# A helical minibinder on the face of a cupin domain

The surface this binder covers, on a cupin type-2 domain-containing protein, is a patch of beta strands bordered by loops and a short helical stretch. The strands offer valine, leucine and tyrosine side chains, while charged and polar groups lie among and around them.

The target sequence: METVELHPKGWGYEKWIVNTDEYCGKLLFFEEGKRCSWHYHKLKDETFYLQSGKMLLYYGDSDDLNLAKDRILEPGDKFHIYRGLRHQMVAVEPSELFEFSTQHFEDDSYRVIKGD

The starting binder, a 94-residue miniprotein: MTEEERERERRRRVARRFYAILAKELPGDPEAMARLAKEGLAEVRARIDVPETPPPGPADFDDPDVFERFLAGWTPVQIFRFMNAVMTLAAAEQ

Structure prediction before any mutation:
Amino acid sequence: METVELHPKGWGYEKWIVNTDEYCGKLLFFEEGKRCSWHYHKLKDETFYLQSGKMLLYYGDSDDLNLAKDRILEPGDKFHIYRGLRHQMVAVEPSELFEFSTQHFEDDSYRVIKGD
Amino acid sequence: MTEEERERERRRRVARRFYAILAKELPGDPEAMARLAKEGLAEVRARIDVPETPPPGPADFDDPDVFERFLAGWTPVQIFRFMNAVMTLAAAEQ
Repeated sequence: METVELHPKGWGYEKWIVNTDEYCGKLLFFEEGKRCSWHYHKLKDETFYLQSGKMLLYYGDSDDLNLAKDRILEPGDKFHIYRGLRHQMVAVEPSELFEFSTQHFEDDSYRVIKGD
Repeated sequence: MTEEERERERRRRVARRFYAILAKELPGDPEAMARLAKEGLAEVRARIDVPETPPPGPADFDDPDVFERFLAGWTPVQIFRFMNAVMTLAAAEQ
């Protein structure tokens, strides 16, 4: 039986469900009002799926968060985070977000602005 | 309790949490808190329409409920856009 890795974060936690050289799946839980960093990946291609809660998603092709577009995610919504796309999630309420992606690498997160 | 009472209590809880975070980031500095609130409000208004409310001044930050009153009439999404703008500005000063 395999064990799910739990990774505490300042905004909640990540459960790392699977990470192979072909695909990766994570469950991200955000506490109300918490936010992750404004960041991007060079290797990972990913899609978010909101299972529960409500999230404000900022995204854009530049490091400048003031130029970012935004979108509200509600349960059942998905959003494609392509390689290089800067993004940040802010939880309007406690939220469960699934991440489906290509392989995750620890050195593939390029943080521009720190989160919680 | 009614739905209105539940939503008001949630808004108060969110406002108090935001105040606590900001006060921790800027301990004993109500002038800085007021400045960042004013700058964050300007940033939000550049993007979306929000209720016309003058920004709080330094003296208002003696009250942990300052944001519940300042943001009265804002939707939850508007509130969290404001909070994110202020916290982003606070982080950039470091």

The binder's first helix presents Arg10, Arg13 and Arg17 to the target's Glu32. From its second helix, Arg47 reaches the target's backbone and Asp70. Its fifth helix lays Val77, Phe80, Arg81, Asn84 and Thr88 across the site.

All structures and changes in binding described here are a computational model's predictions, not experimental observations. Each variant is compared with its parent, the best design up to that point.

## Glutamate in place of Arg8, leucine in place of Phe80

Together, these changes are predicted to improve binding. The binder's position 8 has no lasting contact with the target before or after. At position 80, leucine keeps phenylalanine's contacts with the target's Gly33 and Val92 and adds Val90, so its branched side chain may fit these valines better.

Elsewhere, the binder's Arg10 and Met87 settle against the target's Glu32 and Arg35, while hydrogen bonds from Arg47 to the Leu65 backbone and from Thr88 to Arg35 disappear. This variant alone cannot divide the credit between the changes, and both pass into the new parent.

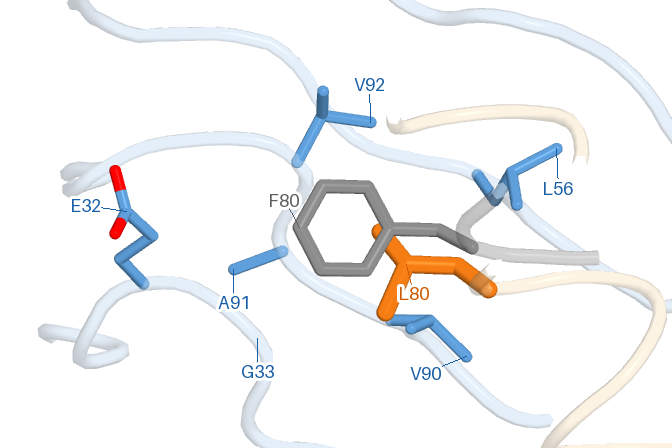
Leucine (orange) in place of the binder's Phe80 (gray), with target residues including Gly33, Val90 and Val92 in blue. Throughout, dashed lines are the polar contacts of just the one model drawn; the discussion ignores those that don't recur across predictions.

## Proline in place of Asn84

This variant is much less likely to bind, by the model. The parent's Asn84 hydrogen-bonds to the target's Arg35 and Gln88 and rests against Tyr58, but with proline no reliable binding arrangement emerges. Proline lacks both the side-chain amide and the backbone NH that helps hold a helix together, and either loss could matter.

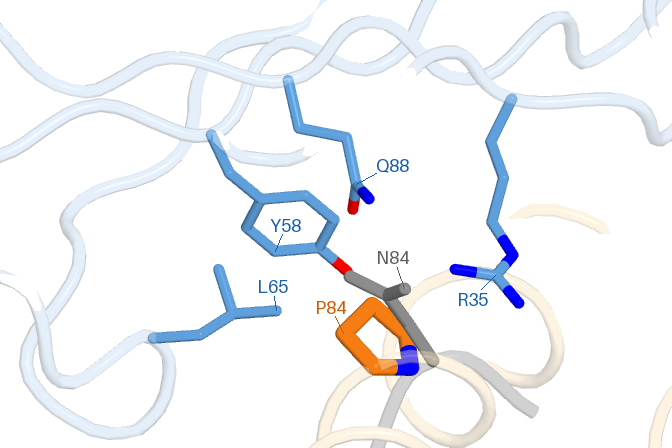
Proline in place of Asn84, with the target's Arg35, Tyr58, Leu65 and Gln88.

## Aspartate in place of Met87

Aspartate here is predicted to impair binding. Methionine lies against the target's Arg35, and aspartate keeps that contact while adding a salt bridge. The new charge pair may not repay the cost of stripping water from a carboxylate, and aspartate is also a poorer helix former. The parent keeps Met87.

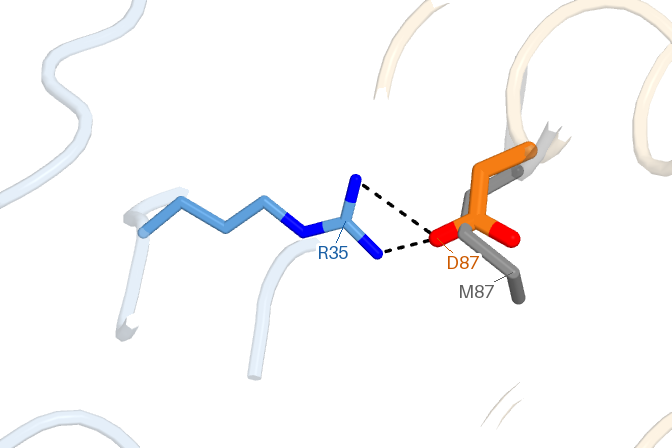
Aspartate in place of Met87, beside the target's Arg35.

## Arginine in place of Leu80

By the model, arginine makes the binder far less likely to bind. Leucine's contacts with the target's Gly33, Val90 and Val92 vanish, and the binder adopts a different pose that leaves Arg80 near the target's like-charged Arg111. A charged group is probably hard to accommodate against the valines.

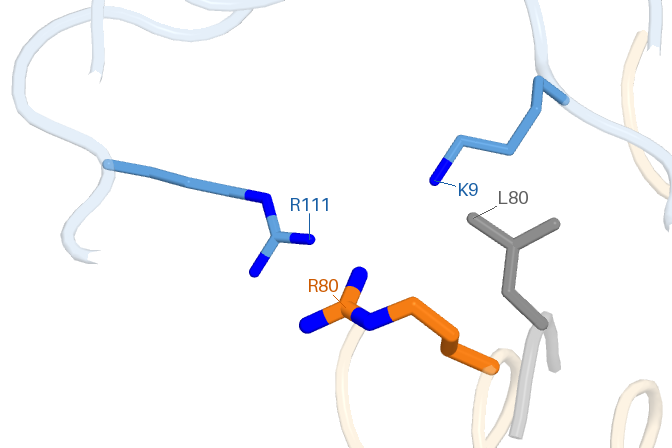
Arginine in place of Leu80, with the old binder laid onto the new pose and the target's Lys9 and Arg111 drawn.

## Phenylalanine in place of Leu80

Restoring the original residue, with Glu8 retained, is predicted to impair binding severely. Where leucine meets the target's Gly33, Val90 and Val92, phenylalanine leaves the binder without a dependable placement.

This isolates position 80 and supports leucine's part in the earlier gain, perhaps because a rigid ring fits less well. The contacts do not explain why the starting design docks with phenylalanine while this one does not, and Glu8's own value remains unknown.

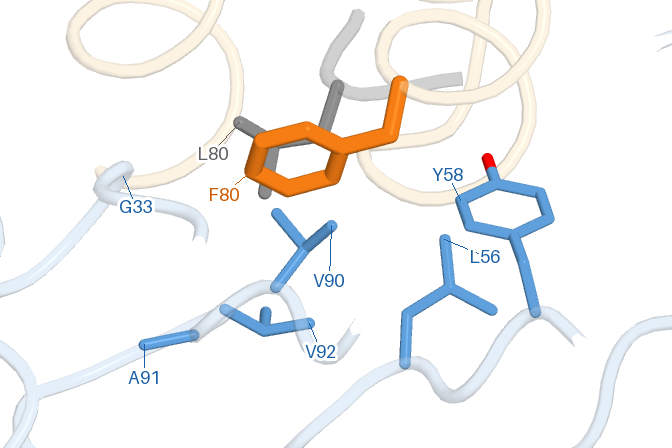
Phenylalanine in place of Leu80, with target residues including Gly33, Val90 and Val92.

## Arginine in place of Asn84

The model rates this variant much less likely to bind. Arginine still touches the target's Tyr58 and reaches Leu65, hydrogen-bonding to its backbone, but asparagine's bonds to Arg35 and Gln88 are gone. The binder also loses Arg47's salt bridge to Asp70 and Met87's contact with Arg35, although its Arg17 now meets Gly33. The new contacts appear to be a poor substitute for those of the short amide.

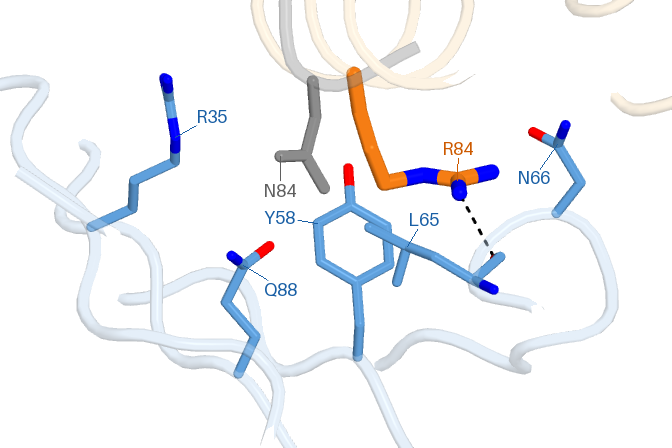
Arginine in place of Asn84, with the target's Arg35, Tyr58, Leu65, Asn66 and Gln88.

## Glutamate in place of Arg13, asparagine in place of Arg47

A large impairment of binding is predicted for this pair. In the parent, Arg13 forms a salt bridge with the target's Glu32, while Arg47 pairs with Asp70 and hydrogen-bonds to the backbone of Asn66 and Ala68. The variant has no trustworthy docked structure. Glutamate could repel Glu32 and asparagine may be too short to reach the backbone, but the two effects cannot be separated.

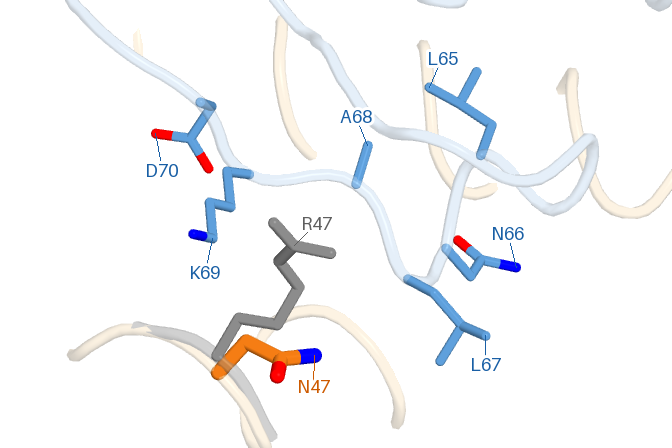
Asparagine in place of Arg47, with the variant laid onto the parent's pose beside target residues Leu65 through Asp70.

## Leucine in place of Arg10

With leucine here, the binder is far less likely to bind, by the model. Arg10 lies against the target's Glu32, Val92 and Glu93 and makes a salt bridge with Glu32. Leucine still touches Glu32 and Val92 but loses Glu93 and the salt bridge, while the binder's Arg17 picks up Gly33. This acidic loop region seems to need positive charge as well as a side chain to lean on.

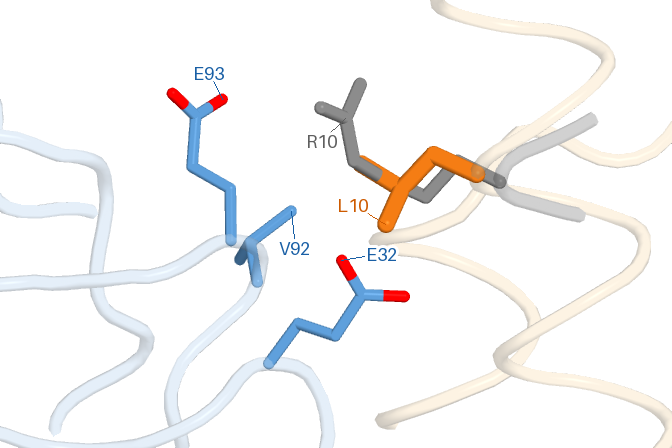
Leucine in place of Arg10, with the target's Glu32, Val92 and Glu93.

## Methionine in place of Arg47

This single change is predicted to impair binding sharply. Arginine's bonds to the target's Asn66 and Ala68 backbone and to Asp70 all disappear, and methionine finds no stable partner. It is long and flexible like arginine but has no side-chain hydrogen-bond donor, which suggests that the polar tip is what counts. Arg47 stays.

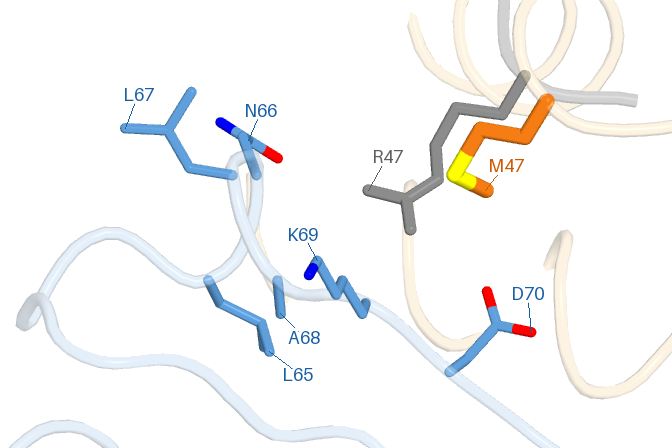
Methionine in place of Arg47, alongside target residues Leu65 through Asp70.

## Aspartate in place of Thr88

The model makes this variant much less likely to bind. Threonine sits against the target's Leu65, whereas with aspartate the binder's position becomes uncertain. One plausible reason is that a carboxylate, lacking threonine's methyl group, is a poor neighbor for leucine.

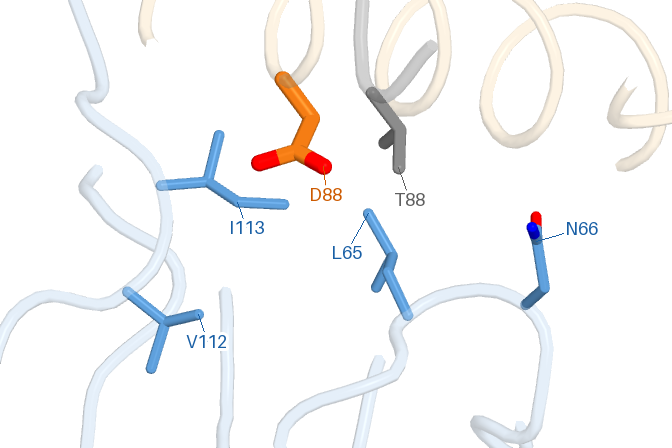
Aspartate in place of Thr88, with the target's Leu65, Asn66, Val112 and Ile113.

## Methionine in place of Ile21

Methionine at this position is predicted to improve binding. Both old and new side chains only graze the target's Asp116, and the one difference elsewhere is that the binder's Arg17 stops touching Lys34. The contacts do not account for the gain, though methionine does generally suit helices better than beta-branched isoleucine. Met21 joins Glu8 and Leu80 in the parent.

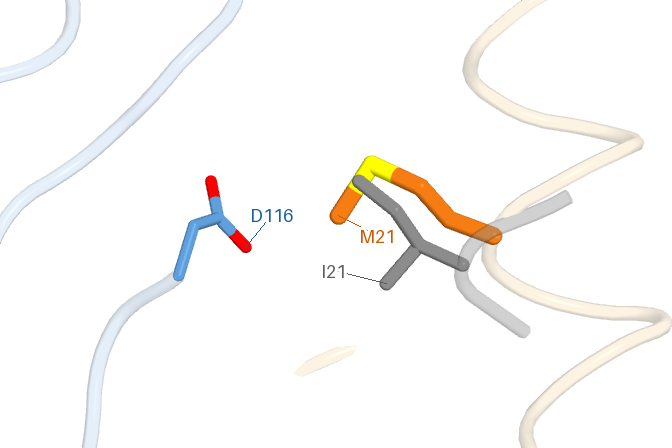
Methionine in place of Ile21, near the target's Asp116.

## Tyrosine in place of Leu80

Tyrosine leaves the binder far less likely to bind, by the model. Leucine's fit against the target's Gly33, Val90 and Val92 gives way to a complex that cannot be placed with any certainty. As with phenylalanine, the ring may be the wrong shape, and tyrosine also brings a hydroxyl to a largely nonpolar spot.

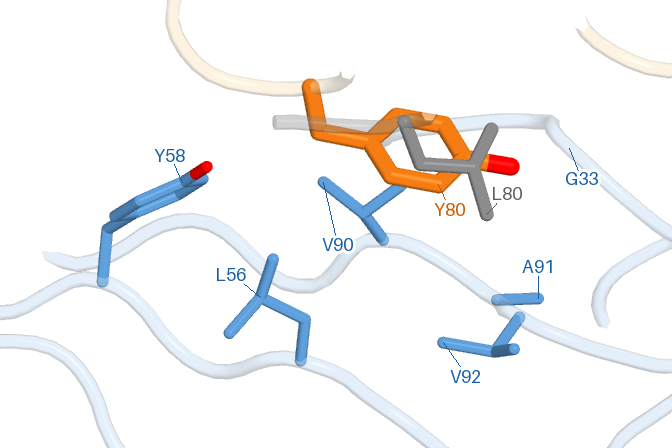
Tyrosine in place of Leu80, with target residues including Gly33, Tyr58, Val90 and Val92.

## Tryptophan in place of Leu80

The prediction is that tryptophan greatly impairs binding. No convincing arrangement replaces the one in which leucine meets the target's Gly33, Val90 and Val92. Tryptophan has plenty of nonpolar surface, so the trouble is more probably its bulk and flat shape.

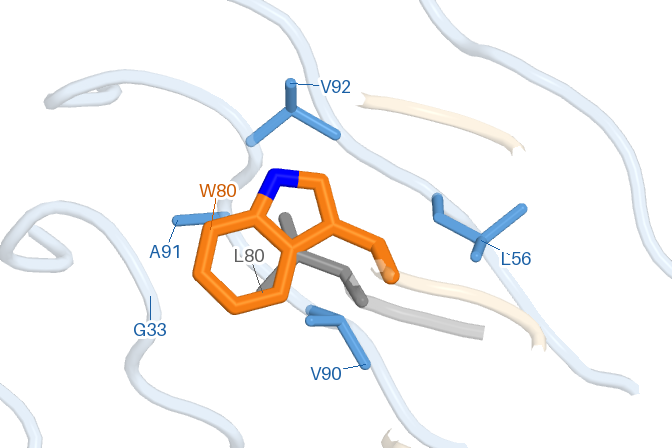
Tryptophan in place of Leu80, with the target's Gly33, Leu56, Val90, Ala91 and Val92.

## Arginine in place of Asn84, with Met21 present

On the current parent, this change again makes the binder much less likely to bind, by the model. Arginine touches the target's Tyr58 and Leu65, this time without the backbone bond. The binder's Arg17 also trades its hydrogen bond to the Glu32 backbone for contact with Lys34. Both Arg84 variants lose the bonds to Arg35 and Gln88, making that loss a likely cause.

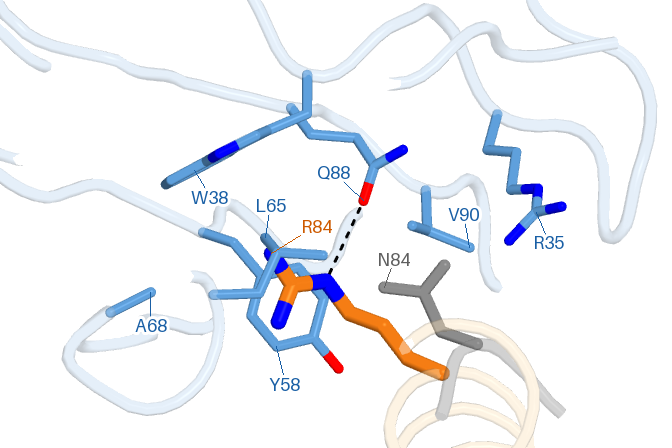
Arginine in place of Asn84, with target residues including Arg35, Tyr58, Leu65 and Gln88.

## Tyrosines in place of Arg13 and Arg47

These two changes are predicted to impair binding heavily. The parent's arginines engage the target's Glu32, Asp70 and the backbone of Asn66 and Ala68, but the variant yields no credible docking. Tyrosine can donate a hydrogen bond, yet it has neither arginine's charge nor its flexibility. How much each position contributes is unresolved.

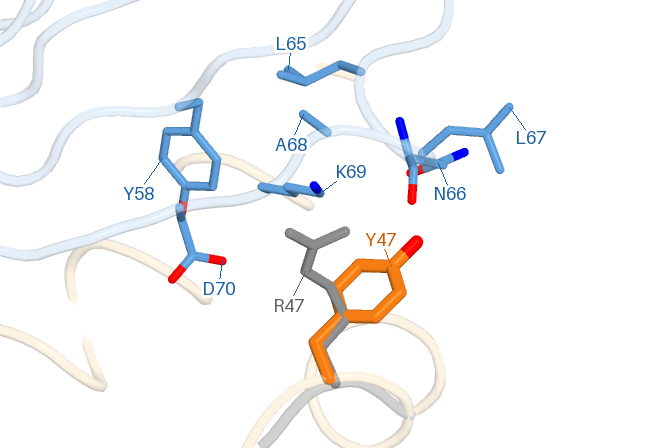
Tyrosine in place of Arg47, with the variant laid onto the parent's pose beside the target's Tyr58 and Leu65 through Asp70.

## Histidine in place of Glu43

This variant is more likely to bind, by the model. Glutamate only brushes the target's Asn66, while histidine rests against it, and the binder's Thr88 now meets Asn66 too. A mostly neutral ring may offer that amide a better surface than a carboxylate does. The gain comes despite the loss of Arg47's salt bridge to Asp70, so that pairing appears dispensable here. His43 is carried into the parent.

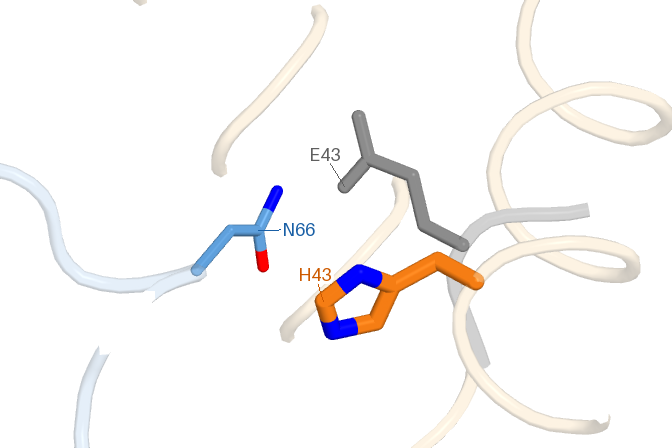
Histidine in place of Glu43, beside the target's Asn66.

## Valine in place of Leu80

Valine is predicted to impair binding substantially. It keeps leucine's contacts with the target's Val90 and Val92 and adds Leu56, while the binder's Arg17 gains Gly33 and its Thr88 loses Asn66. These contacts do not readily explain so large a drop. The shorter, beta-branched side chain may fill the space less well or destabilize the helix, and leucine is retained.

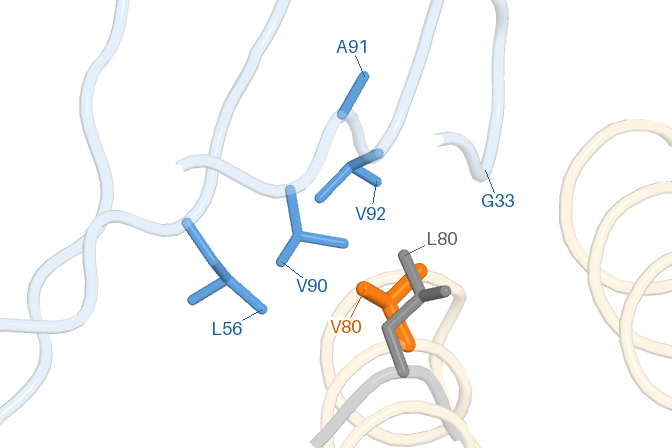
Valine in place of Leu80, with the target's Gly33, Leu56, Val90, Ala91 and Val92.

## The final design and what the target wants

The best design overall has glutamate in place of Arg8, methionine in place of Ile21, histidine in place of Glu43 and leucine in place of Phe80. By the model, it is far more likely to bind than the starting design, and its interface is predicted with confidence.

Its sequence: MTEEEREEERRRRVARRFYAMLAKELPGDPEAMARLAKEGLAHVRARIDVPETPPPGPADFDDPDVFERFLAGWTPVQILRFMNAVMTLAAAEQ

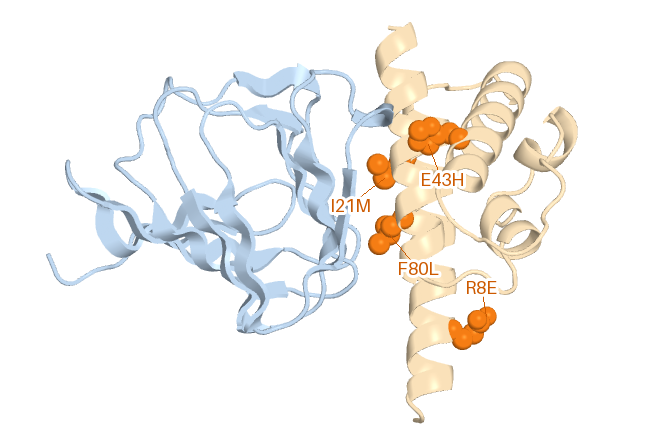
The final complex, with the target in pale blue, the binder in pale orange and the side chains that differ from the start as orange spheres.

On the binder's fifth helix, the predictions favor leucine at position 80, against the target's Val90 and Val92, and a short amide at position 84 for Arg35 and Gln88. Uncharged Met87 and Thr88 are preferred to aspartate. The binder's Val77 covers the target's Ile72 and Val92, and its Arg81 meets Leu56 and Asp70, though neither was varied.

On the other helices, the predictions favor positive charge facing the target's Glu32. The evidence is clearest for Arg10, since Arg13 was changed only alongside Arg47 and Arg17 was left alone. Position 47 seems to need a long hydrogen-bond donor that reaches the target's backbone at Ala68, and histidine at position 43 suits the target's Asn66. Met21 is favored for reasons the interface does not reveal.

The choices to avoid, by the model, are aromatic rings, arginine or valine at position 80, proline or arginine at 84, aspartate at 87 or 88, and nonpolar replacements for Arg10 or Arg47.